# Substitutions in a minibinder against a CYTH domain-containing protein

The target is a CYTH domain-containing protein from Oscillospiraceae.

Target sequence: MVKRKTKEYYTVTLDGIPVRMLGGFLRETLGMSAEKIENSHFYAVGSGDFTYSDALDLDAYFAERHSATMHIKKIRFDREYREGTCLIYSDGSKAQLECDIEEADFDLKKLPELQEWLRTQVREWVAEYASISYTFDNGMLFEYGKGAAS

Starting binder: RRRRRRRKYKVILEVEFGDYILFFIVIDEDGEITAFVHVYNEDDDFLRFFAFEAENVDDAVDQAVAEVNR

Backbone model:
Amino acid sequence: MVKRKTKEYYTVTLDGIPVRMLGGFLRETLGMSAEKIENSHFYAVGSGDFTYSDALDLDAYFAERHSATMHIKKIRFDREYREGTCLIYSDGSKAQLECDIEEADFDLKKLPELQEWLRTQVREWVAEYASISYTFDNGMLFEYGKGAAS
Amino acid sequence: RRRRRRRKYKVILEVEFGDYILFFIVIDEDGEITAFVHVYNEDDDFLRFFAFEAENVDDAVDQAVAEVNR
């Protein structure tokens, strides 16, 4: 029997993260510890598929590729969520992370905590802006401002 | 001549098929639909990943089920 479940989700987007900082960002911010790496997989459009390993050099990867797709267990933003996705797009210098959090795992009353987390990421990782969108019930987009020098 | 802005639509779904769990990210960019599939066993161990072009979400599911059934 084939059993389907469409996911409703919030999308968290961070744009303008330098490619050189992706490894640190994934590990320190999204919680990609060694234990979680086995469940994270990269696919380069046009180059075929490959399984992420802890030996993967993300700088070398994105020097010749522009995207990656991951399904992440226990992905971390303002808090740890059961699972999520991360789509990474890069122009060779800076990356955009498009991460999805299942709606069922998100408490709307805690949206301000996620917004504060996003503000911190913009400030700490030189991301140019952050946004939140919602793909069910006509979507909702919050644009949060750019990283700025004080 | 001005280029049109890219439109992107994304559907995320999970499909249980036999002892497999197939996790889909389906992206429609300007009418080109790509499916990205992560396959797990019932113990949530990652087994494989593959991607392909599809005509729609239903087609993406049919192709993925056929692929894991080989």

All structures and changes in binding described here are computed predictions, not measurements.

## Trial 1: Lys10Ala + Phe46Tyr

Binder Lys10, on strand 1, forms salt bridges with target Glu98 and Asp100, while loop residue Phe46 touches target His41. Carrying these substitutions, the binder is predicted to bind far more weakly than the starting design, our initial reference. No reliable pose emerges, plausibly because alanine cannot pair with the acids.

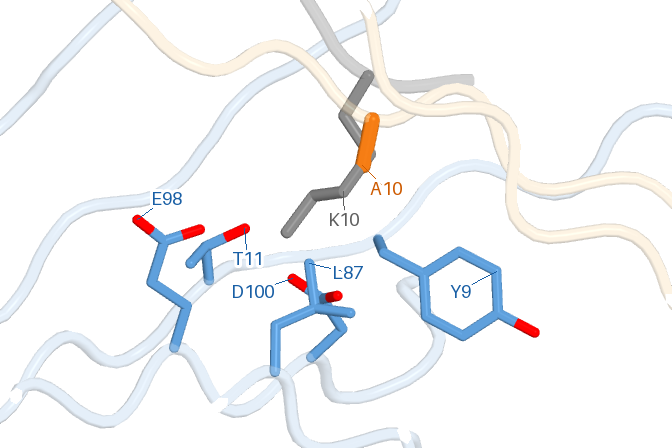
Lys10Ala near target Tyr9, Glu98 and Asp100, with the old side chain gray, the new one orange and target residues blue. Throughout, dashed lines are the polar contacts of just the one model drawn; the description keeps to bonds found in a majority of the models.

## Trial 2: Tyr40Arg + Ala51Val

Tyr40, on strand 3, hydrogen-bonds to target His71 and lies against target Lys73; Ala51, on strand 4, touches target Tyr43. In this variant, predicted binding is much weaker than in the reference. The pose is uncertain, though arginine might repel Lys73, or valine might crowd Tyr43.

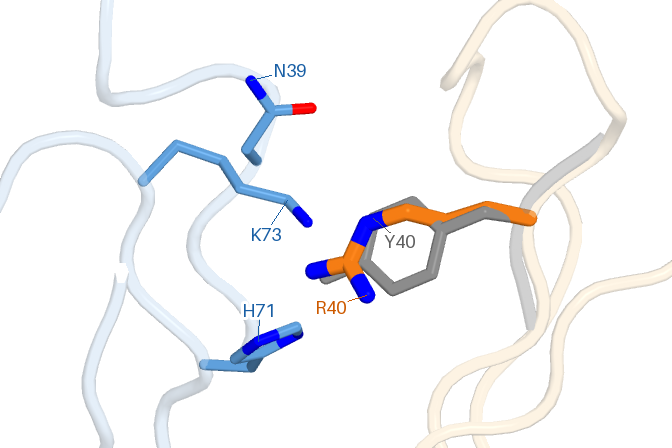
Tyr40Arg, overlaid on the earlier pose, near target Asn39, His71 and Lys73.

## Trial 3: Ile12Leu + Leu13Ile

On strand 1, Ile12 pairs backbones with target Lys7 and touches target Tyr9 and Asp100; Leu13 meets target Arg4. The binder bearing both substitutions outperforms the reference in prediction and replaces it. Those contacts persist, Leu12 also reaches target Thr85, and binder Val65 meets target Val2. The rearranged branches may fit more snugly.

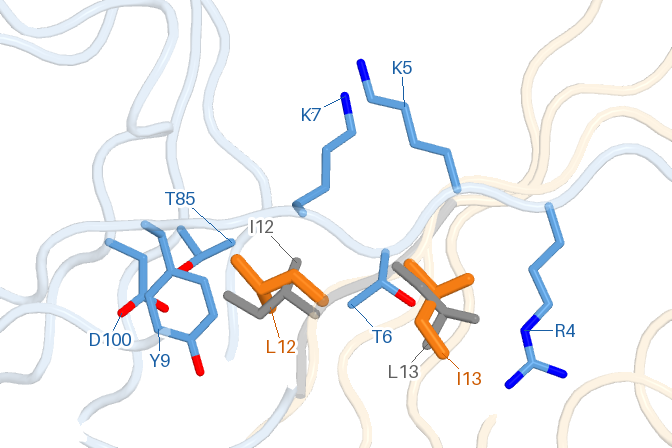
Ile12Leu + Leu13Ile near target Arg4, Lys7, Tyr9, Thr85 and Asp100.

## Trial 4: His38Phe + Phe46Tyr

His38, on strand 3, touches target His41 and His71, and Phe46 shares His41. The takeaway: predicted binding improves, and both substitutions enter the reference. Phe38 adds target Thr69 and Met70, suggesting that a nonpolar ring suits this patch, while Tyr46 moves to target Asn39 and Tyr52. Its presence here points to Lys10Ala as the likelier cause in trial 1.

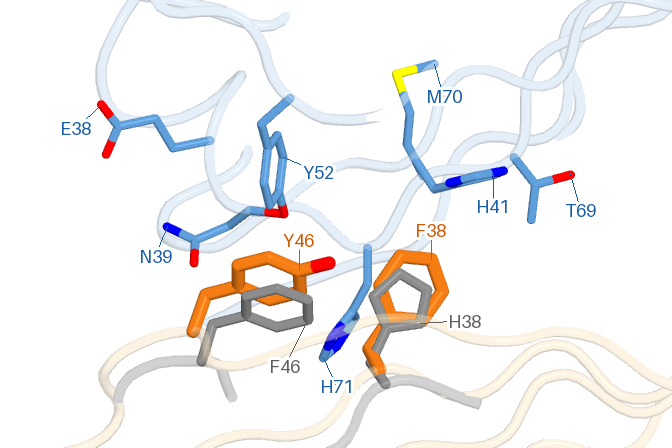
His38Phe + Phe46Tyr near target Asn39, His41, Tyr52, Thr69, Met70 and His71.

## Trial 5: Tyr9Lys + Glu16Thr + Val65Ile

On strand 1, binder Tyr9 touches target Phe136, and Glu16 pairs backbones with target Lys3. Val65, on the helix, now lacks a steady partner. Carrying all three substitutions, the binder improves in predicted binding and becomes the reference. Lys9 makes no lasting contact, Thr16 keeps the pairing, and Ile65 reaches target Val2. Threonine's preference for strands and isoleucine's extra carbon could both help.

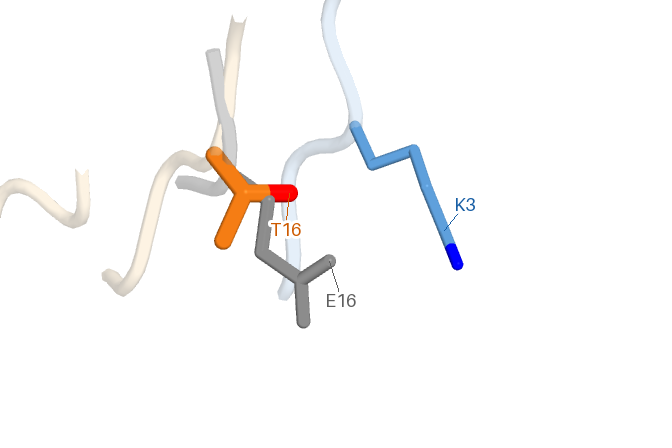
Glu16Thr beside target Lys3.

## Trial 6: Arg2Pro + Phe36Asp

Arg2, in the N-terminal loop, forms a salt bridge with target Asp15; Phe36, on strand 3, rests against target Tyr43 and Thr69. In this variant, modelled binding is weaker than in the reference, which stands. Pro2 loses the bridge, and Asp36 only hydrogen-bonds to Thr69, probably a poor exchange for a ring's broad surface.

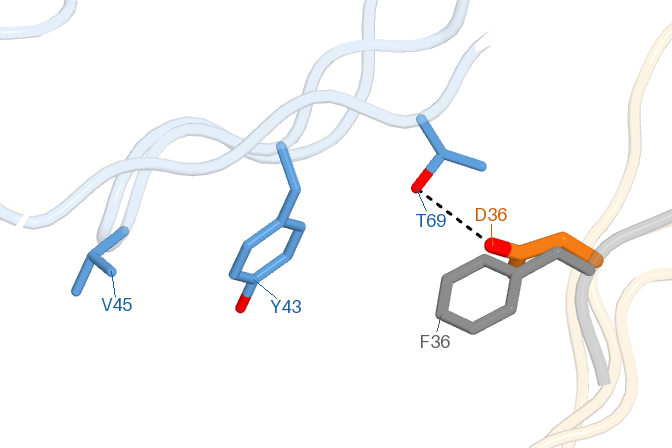
Phe36Asp near target Tyr43, Val45 and Thr69.

## Trial 7: Lys8Met + Phe23Leu + Glu29Tyr

Lys8, on strand 1, pairs with target Glu98. On strand 2, Phe23 spans target His71 and Thr85, while Glu29 has no steady partner. The binder bearing these substitutions is predicted to underperform the reference. Met8 and Tyr29 make no lasting contact, and Leu23 keeps only His71. Either the lost charge pair or the smaller side chain at 23 could be responsible.

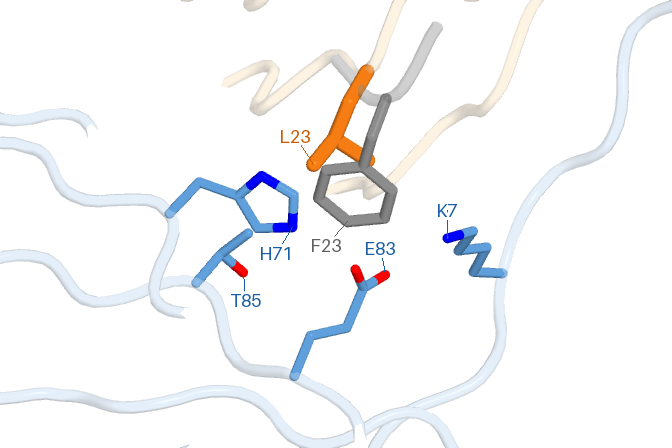
Phe23Leu near target Lys7, His71, Glu83 and Thr85.

## Trial 8: Phe23Asn + Phe36Glu

These two binder rings cover target His71, Thr85, Tyr43 and Thr69. Here, predicted binding deteriorates sharply. Asn23 hydrogen-bonds to target Lys7, which loses its salt bridge with binder Glu14, and Glu36 hydrogen-bonds to Thr69. The new polar contacts apparently cannot replace the aromatic packing.

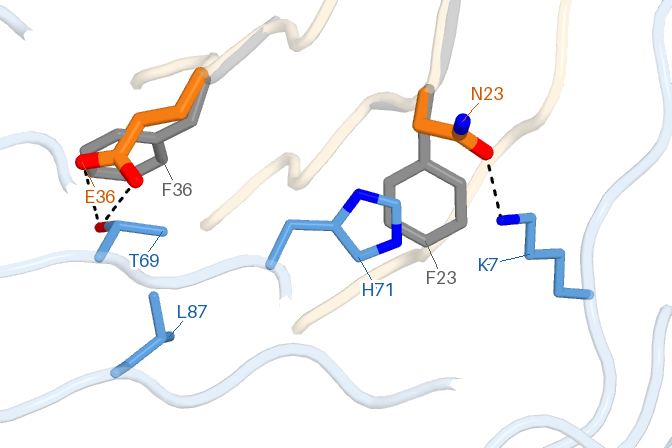
Phe23Asn + Phe36Glu near target Lys7, Thr69, His71 and Leu87, with the old binder overlaid on the new pose.

## Trial 9: Arg1Leu + Phe23Thr

Terminal Arg1 has no steady partner, and Phe23 lies across target His71 and Thr85. Carrying this pair, the binder is impaired in predicted binding. Leu1 grazes target Gln96, Thr23 retains only His71, and binder Glu14 again loses its bridge to target Lys7. Threonine seems too small to fill the ring's place.

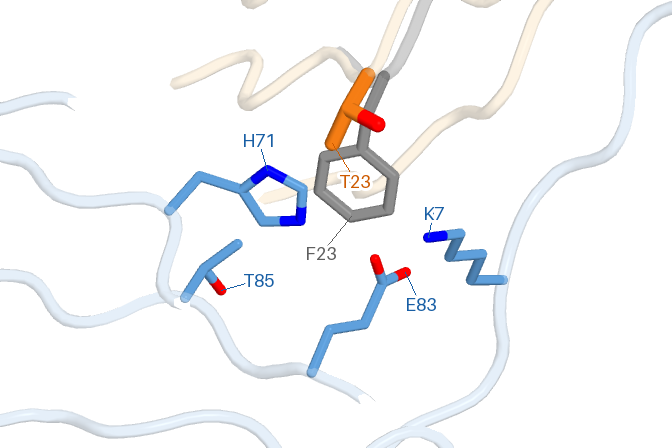
Phe23Thr near target Lys7, His71, Glu83 and Thr85.

## Trial 10: Arg2Lys + Leu12Asp

Arg2 pairs with target Asp15, and Leu12 sits among target Lys7, Tyr9, Thr85 and Asp100. In this variant, computed binding is far weaker than in the reference, and no dependable pose is found. Since Lys2 conserves charge, suspicion falls on Asp12, which would put one acid beside another.

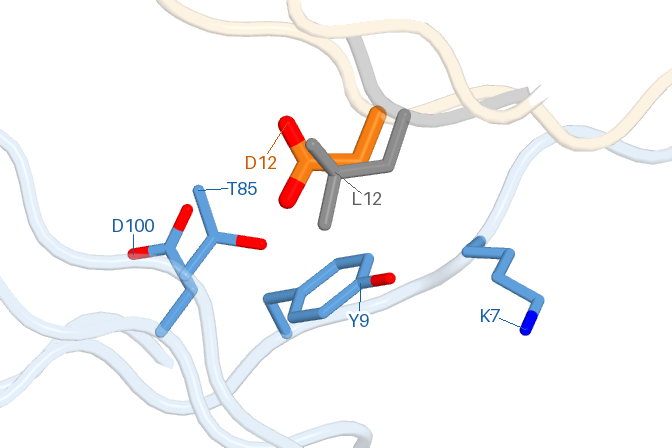
Leu12Asp near target Lys7, Tyr9, Thr85 and Asp100.

## Trial 11: Ile13Lys + Glu14Asn

On strand 1, Ile13 touches target Arg4, while Glu14 pairs backbones with target Lys5 and forms a salt bridge with target Lys7. The binder bearing these substitutions falls far below the reference in prediction. Lys13 leaves Arg4 for target Thr6; Asn14 keeps the backbone pairing but loses the bridge. Added positive charge probably suits this basic target strand poorly.

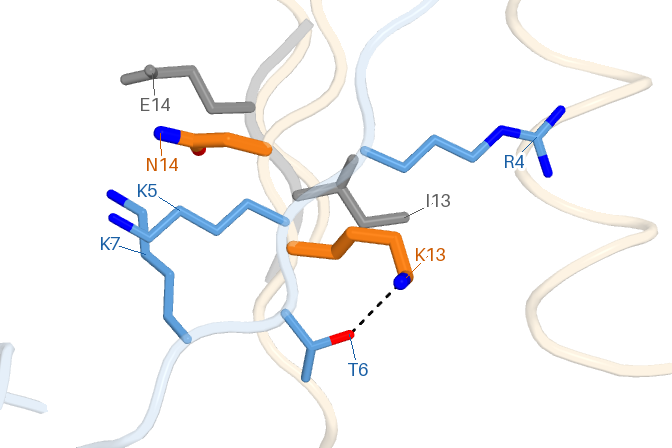
Ile13Lys + Glu14Asn along target Arg4, Lys5, Thr6 and Lys7.

## Trial 12: Ile25Met + Phe38Asp + Tyr40His

Ile25, on strand 2, touches target Thr85 and Leu87, while Phe38 and Tyr40 both lean on target His71. The takeaway: predicted binding deteriorates greatly. Met25 preserves its contacts, but Asp38 merely brushes target His41 and His40 has no steady partner. Losing both rings' contacts with His71 is the likely cost.

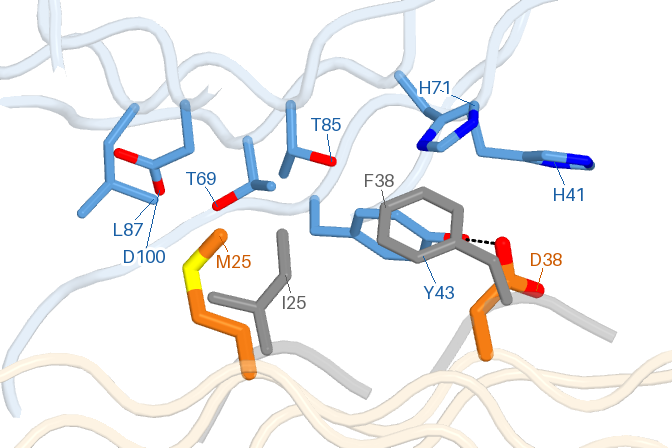
Ile25Met + Phe38Asp near target His41, Thr69, His71, Thr85 and Leu87.

## Trial 13: Leu12Arg + Phe49Met

Leu12 touches target Lys7, Tyr9, Thr85 and Asp100; Phe49, on strand 4, meets target His41 and Tyr43. Carrying these substitutions, the binder is severely impaired in predicted binding. Arg12 gains a salt bridge with Asp100 but loses Thr85, and Met49 loses Tyr43. The bridge apparently cannot offset the lost packing.

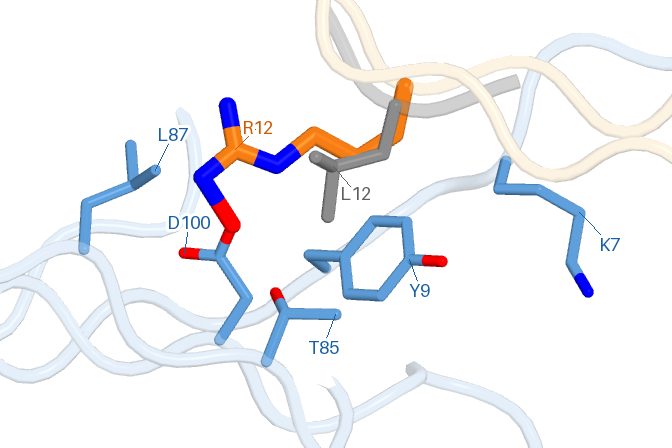
Leu12Arg near target Lys7, Tyr9, Thr85 and Asp100.

## Trial 14: Tyr46Pro + Ala51Met

In the current reference, Tyr46 hydrogen-bonds to target His41, and Ala51 touches target Tyr43 and Phe50. In this variant, predicted binding is about as strong as in the reference, which is retained. Pro46 still touches His41 without the hydrogen bond, and Met51 has no steady contact, suggesting that the lost interactions contribute little.

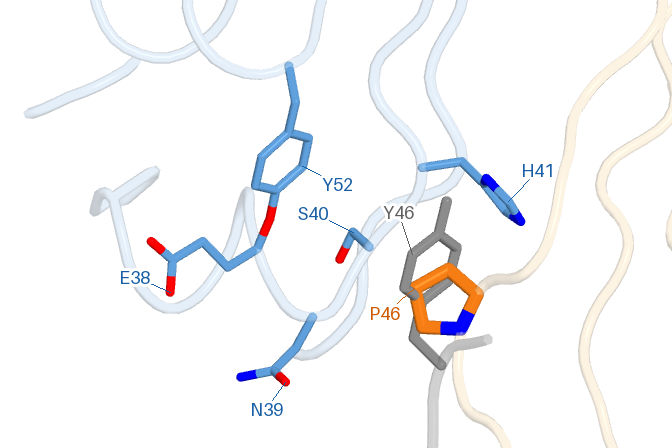
Tyr46Pro near target Asn39, Ser40, His41 and Tyr52.

## Trial 15: Leu12Phe + Phe23Tyr + Phe49Val

Leu12 and Phe23 share target Thr85, and Phe49 lies against target His41 and Tyr43. The binder bearing these substitutions is predicted to underperform the reference by a wide margin. The pose shifts: neither Phe12 nor Tyr23 touches Thr85, and Val49 only skims the target. Extra bulk at 12 and 23, or too little at 49, may spoil the fit.

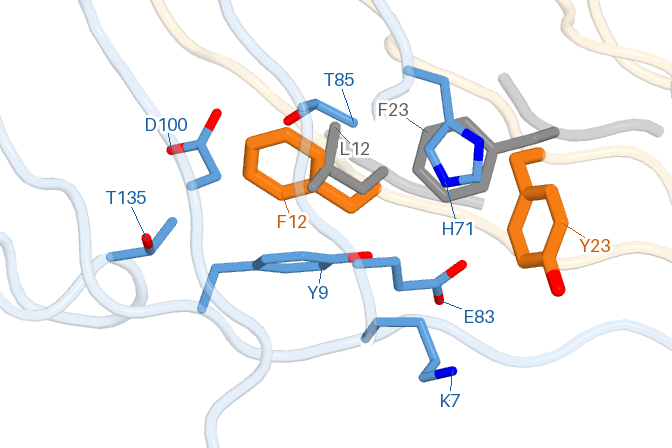
Leu12Phe + Phe23Tyr near target Tyr9, His71, Thr85, Asp100 and Thr135.

## Trial 16: Phe36Ile + Phe38Tyr

Phe36 touches target Tyr43 and Thr69; Phe38 covers target Thr69, Met70 and His71. Here, predicted binding deteriorates. Ile36 keeps both partners, while Tyr38 hydrogen-bonds to the target backbone at His41 and Thr69 but loses Met70. The contacts do not clearly explain the decline.

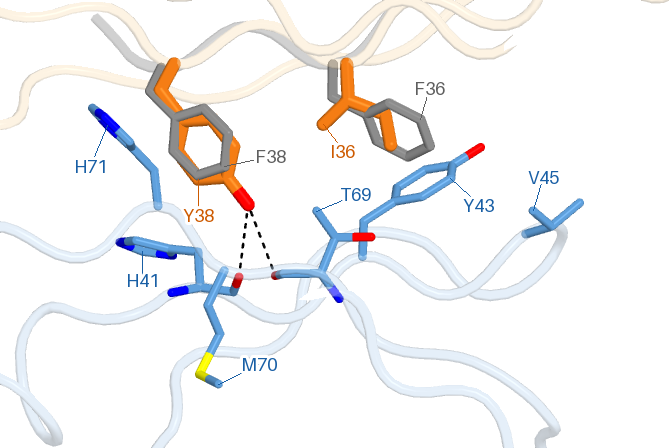
Phe36Ile + Phe38Tyr near target His41, Tyr43, Thr69, Met70 and His71.

## Trial 17: Arg2Tyr + Glu53Gln

Arg2 pairs with target Asp15, whereas Glu53, on strand 4, has no steady partner. Carrying this pair, the binder is essentially unchanged in predicted binding, and the reference stays. Tyr2 only grazes target Phe142, and Gln53 remains unengaged. The Asp15 bridge thus looks dispensable, which points toward Phe36Asp in trial 6.

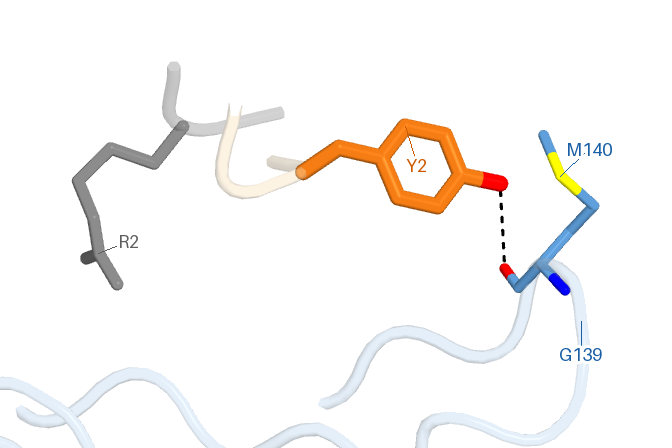
Arg2Tyr near target Gly139 and Met140, with the old binder overlaid on the new pose.

## The resulting design

The best design comes from trial 5 and carries Tyr9Lys + Ile12Leu + Leu13Ile + Glu16Thr + His38Phe + Phe46Tyr + Val65Ile. It is predicted to bind far better than the starting binder, through a confidently modelled interface.

Final binder: RRRRRRRKKKVLIEVTFGDYILFFIVIDEDGEITAFVFVYNEDDDYLRFFAFEAENVDDAVDQAIAEVNR

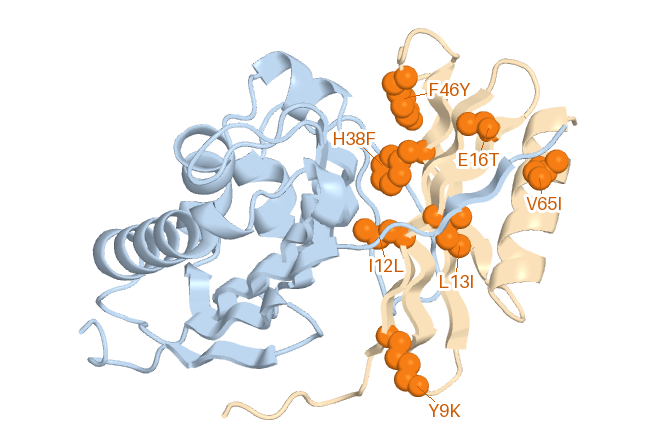
The final complex, with the target pale blue, the binder pale orange and side chains that differ from the start as orange spheres.

## What this target wants from a binder

Because substitutions come in groups, individual preferences are inferences. The predictions favor a binder strand whose positions 12, 14 and 16 pair backbones with target Lys7, Lys5 and Lys3. Along it, they favor lysine at 10, and perhaps 8, facing the target's Glu98 and Asp100 patch, and glutamate at 14 facing target Lys7. Medium-sized aliphatic residues suit 12 and 13, as well as 65 beside target Val2.

Across the binder's sheet, the predictions favor Phe23, Phe36, Phe38, Tyr40 and Phe49, covering target His41, Tyr43, Thr69, His71 and Thr85. Binder positions 2, 46 and 53 appear more tolerant.

The predictions disfavor charge or extra bulk at 12, added positive charge facing the target's basic strand, and trading these aromatic rings for smaller or polar side chains, even when a new hydrogen bond forms.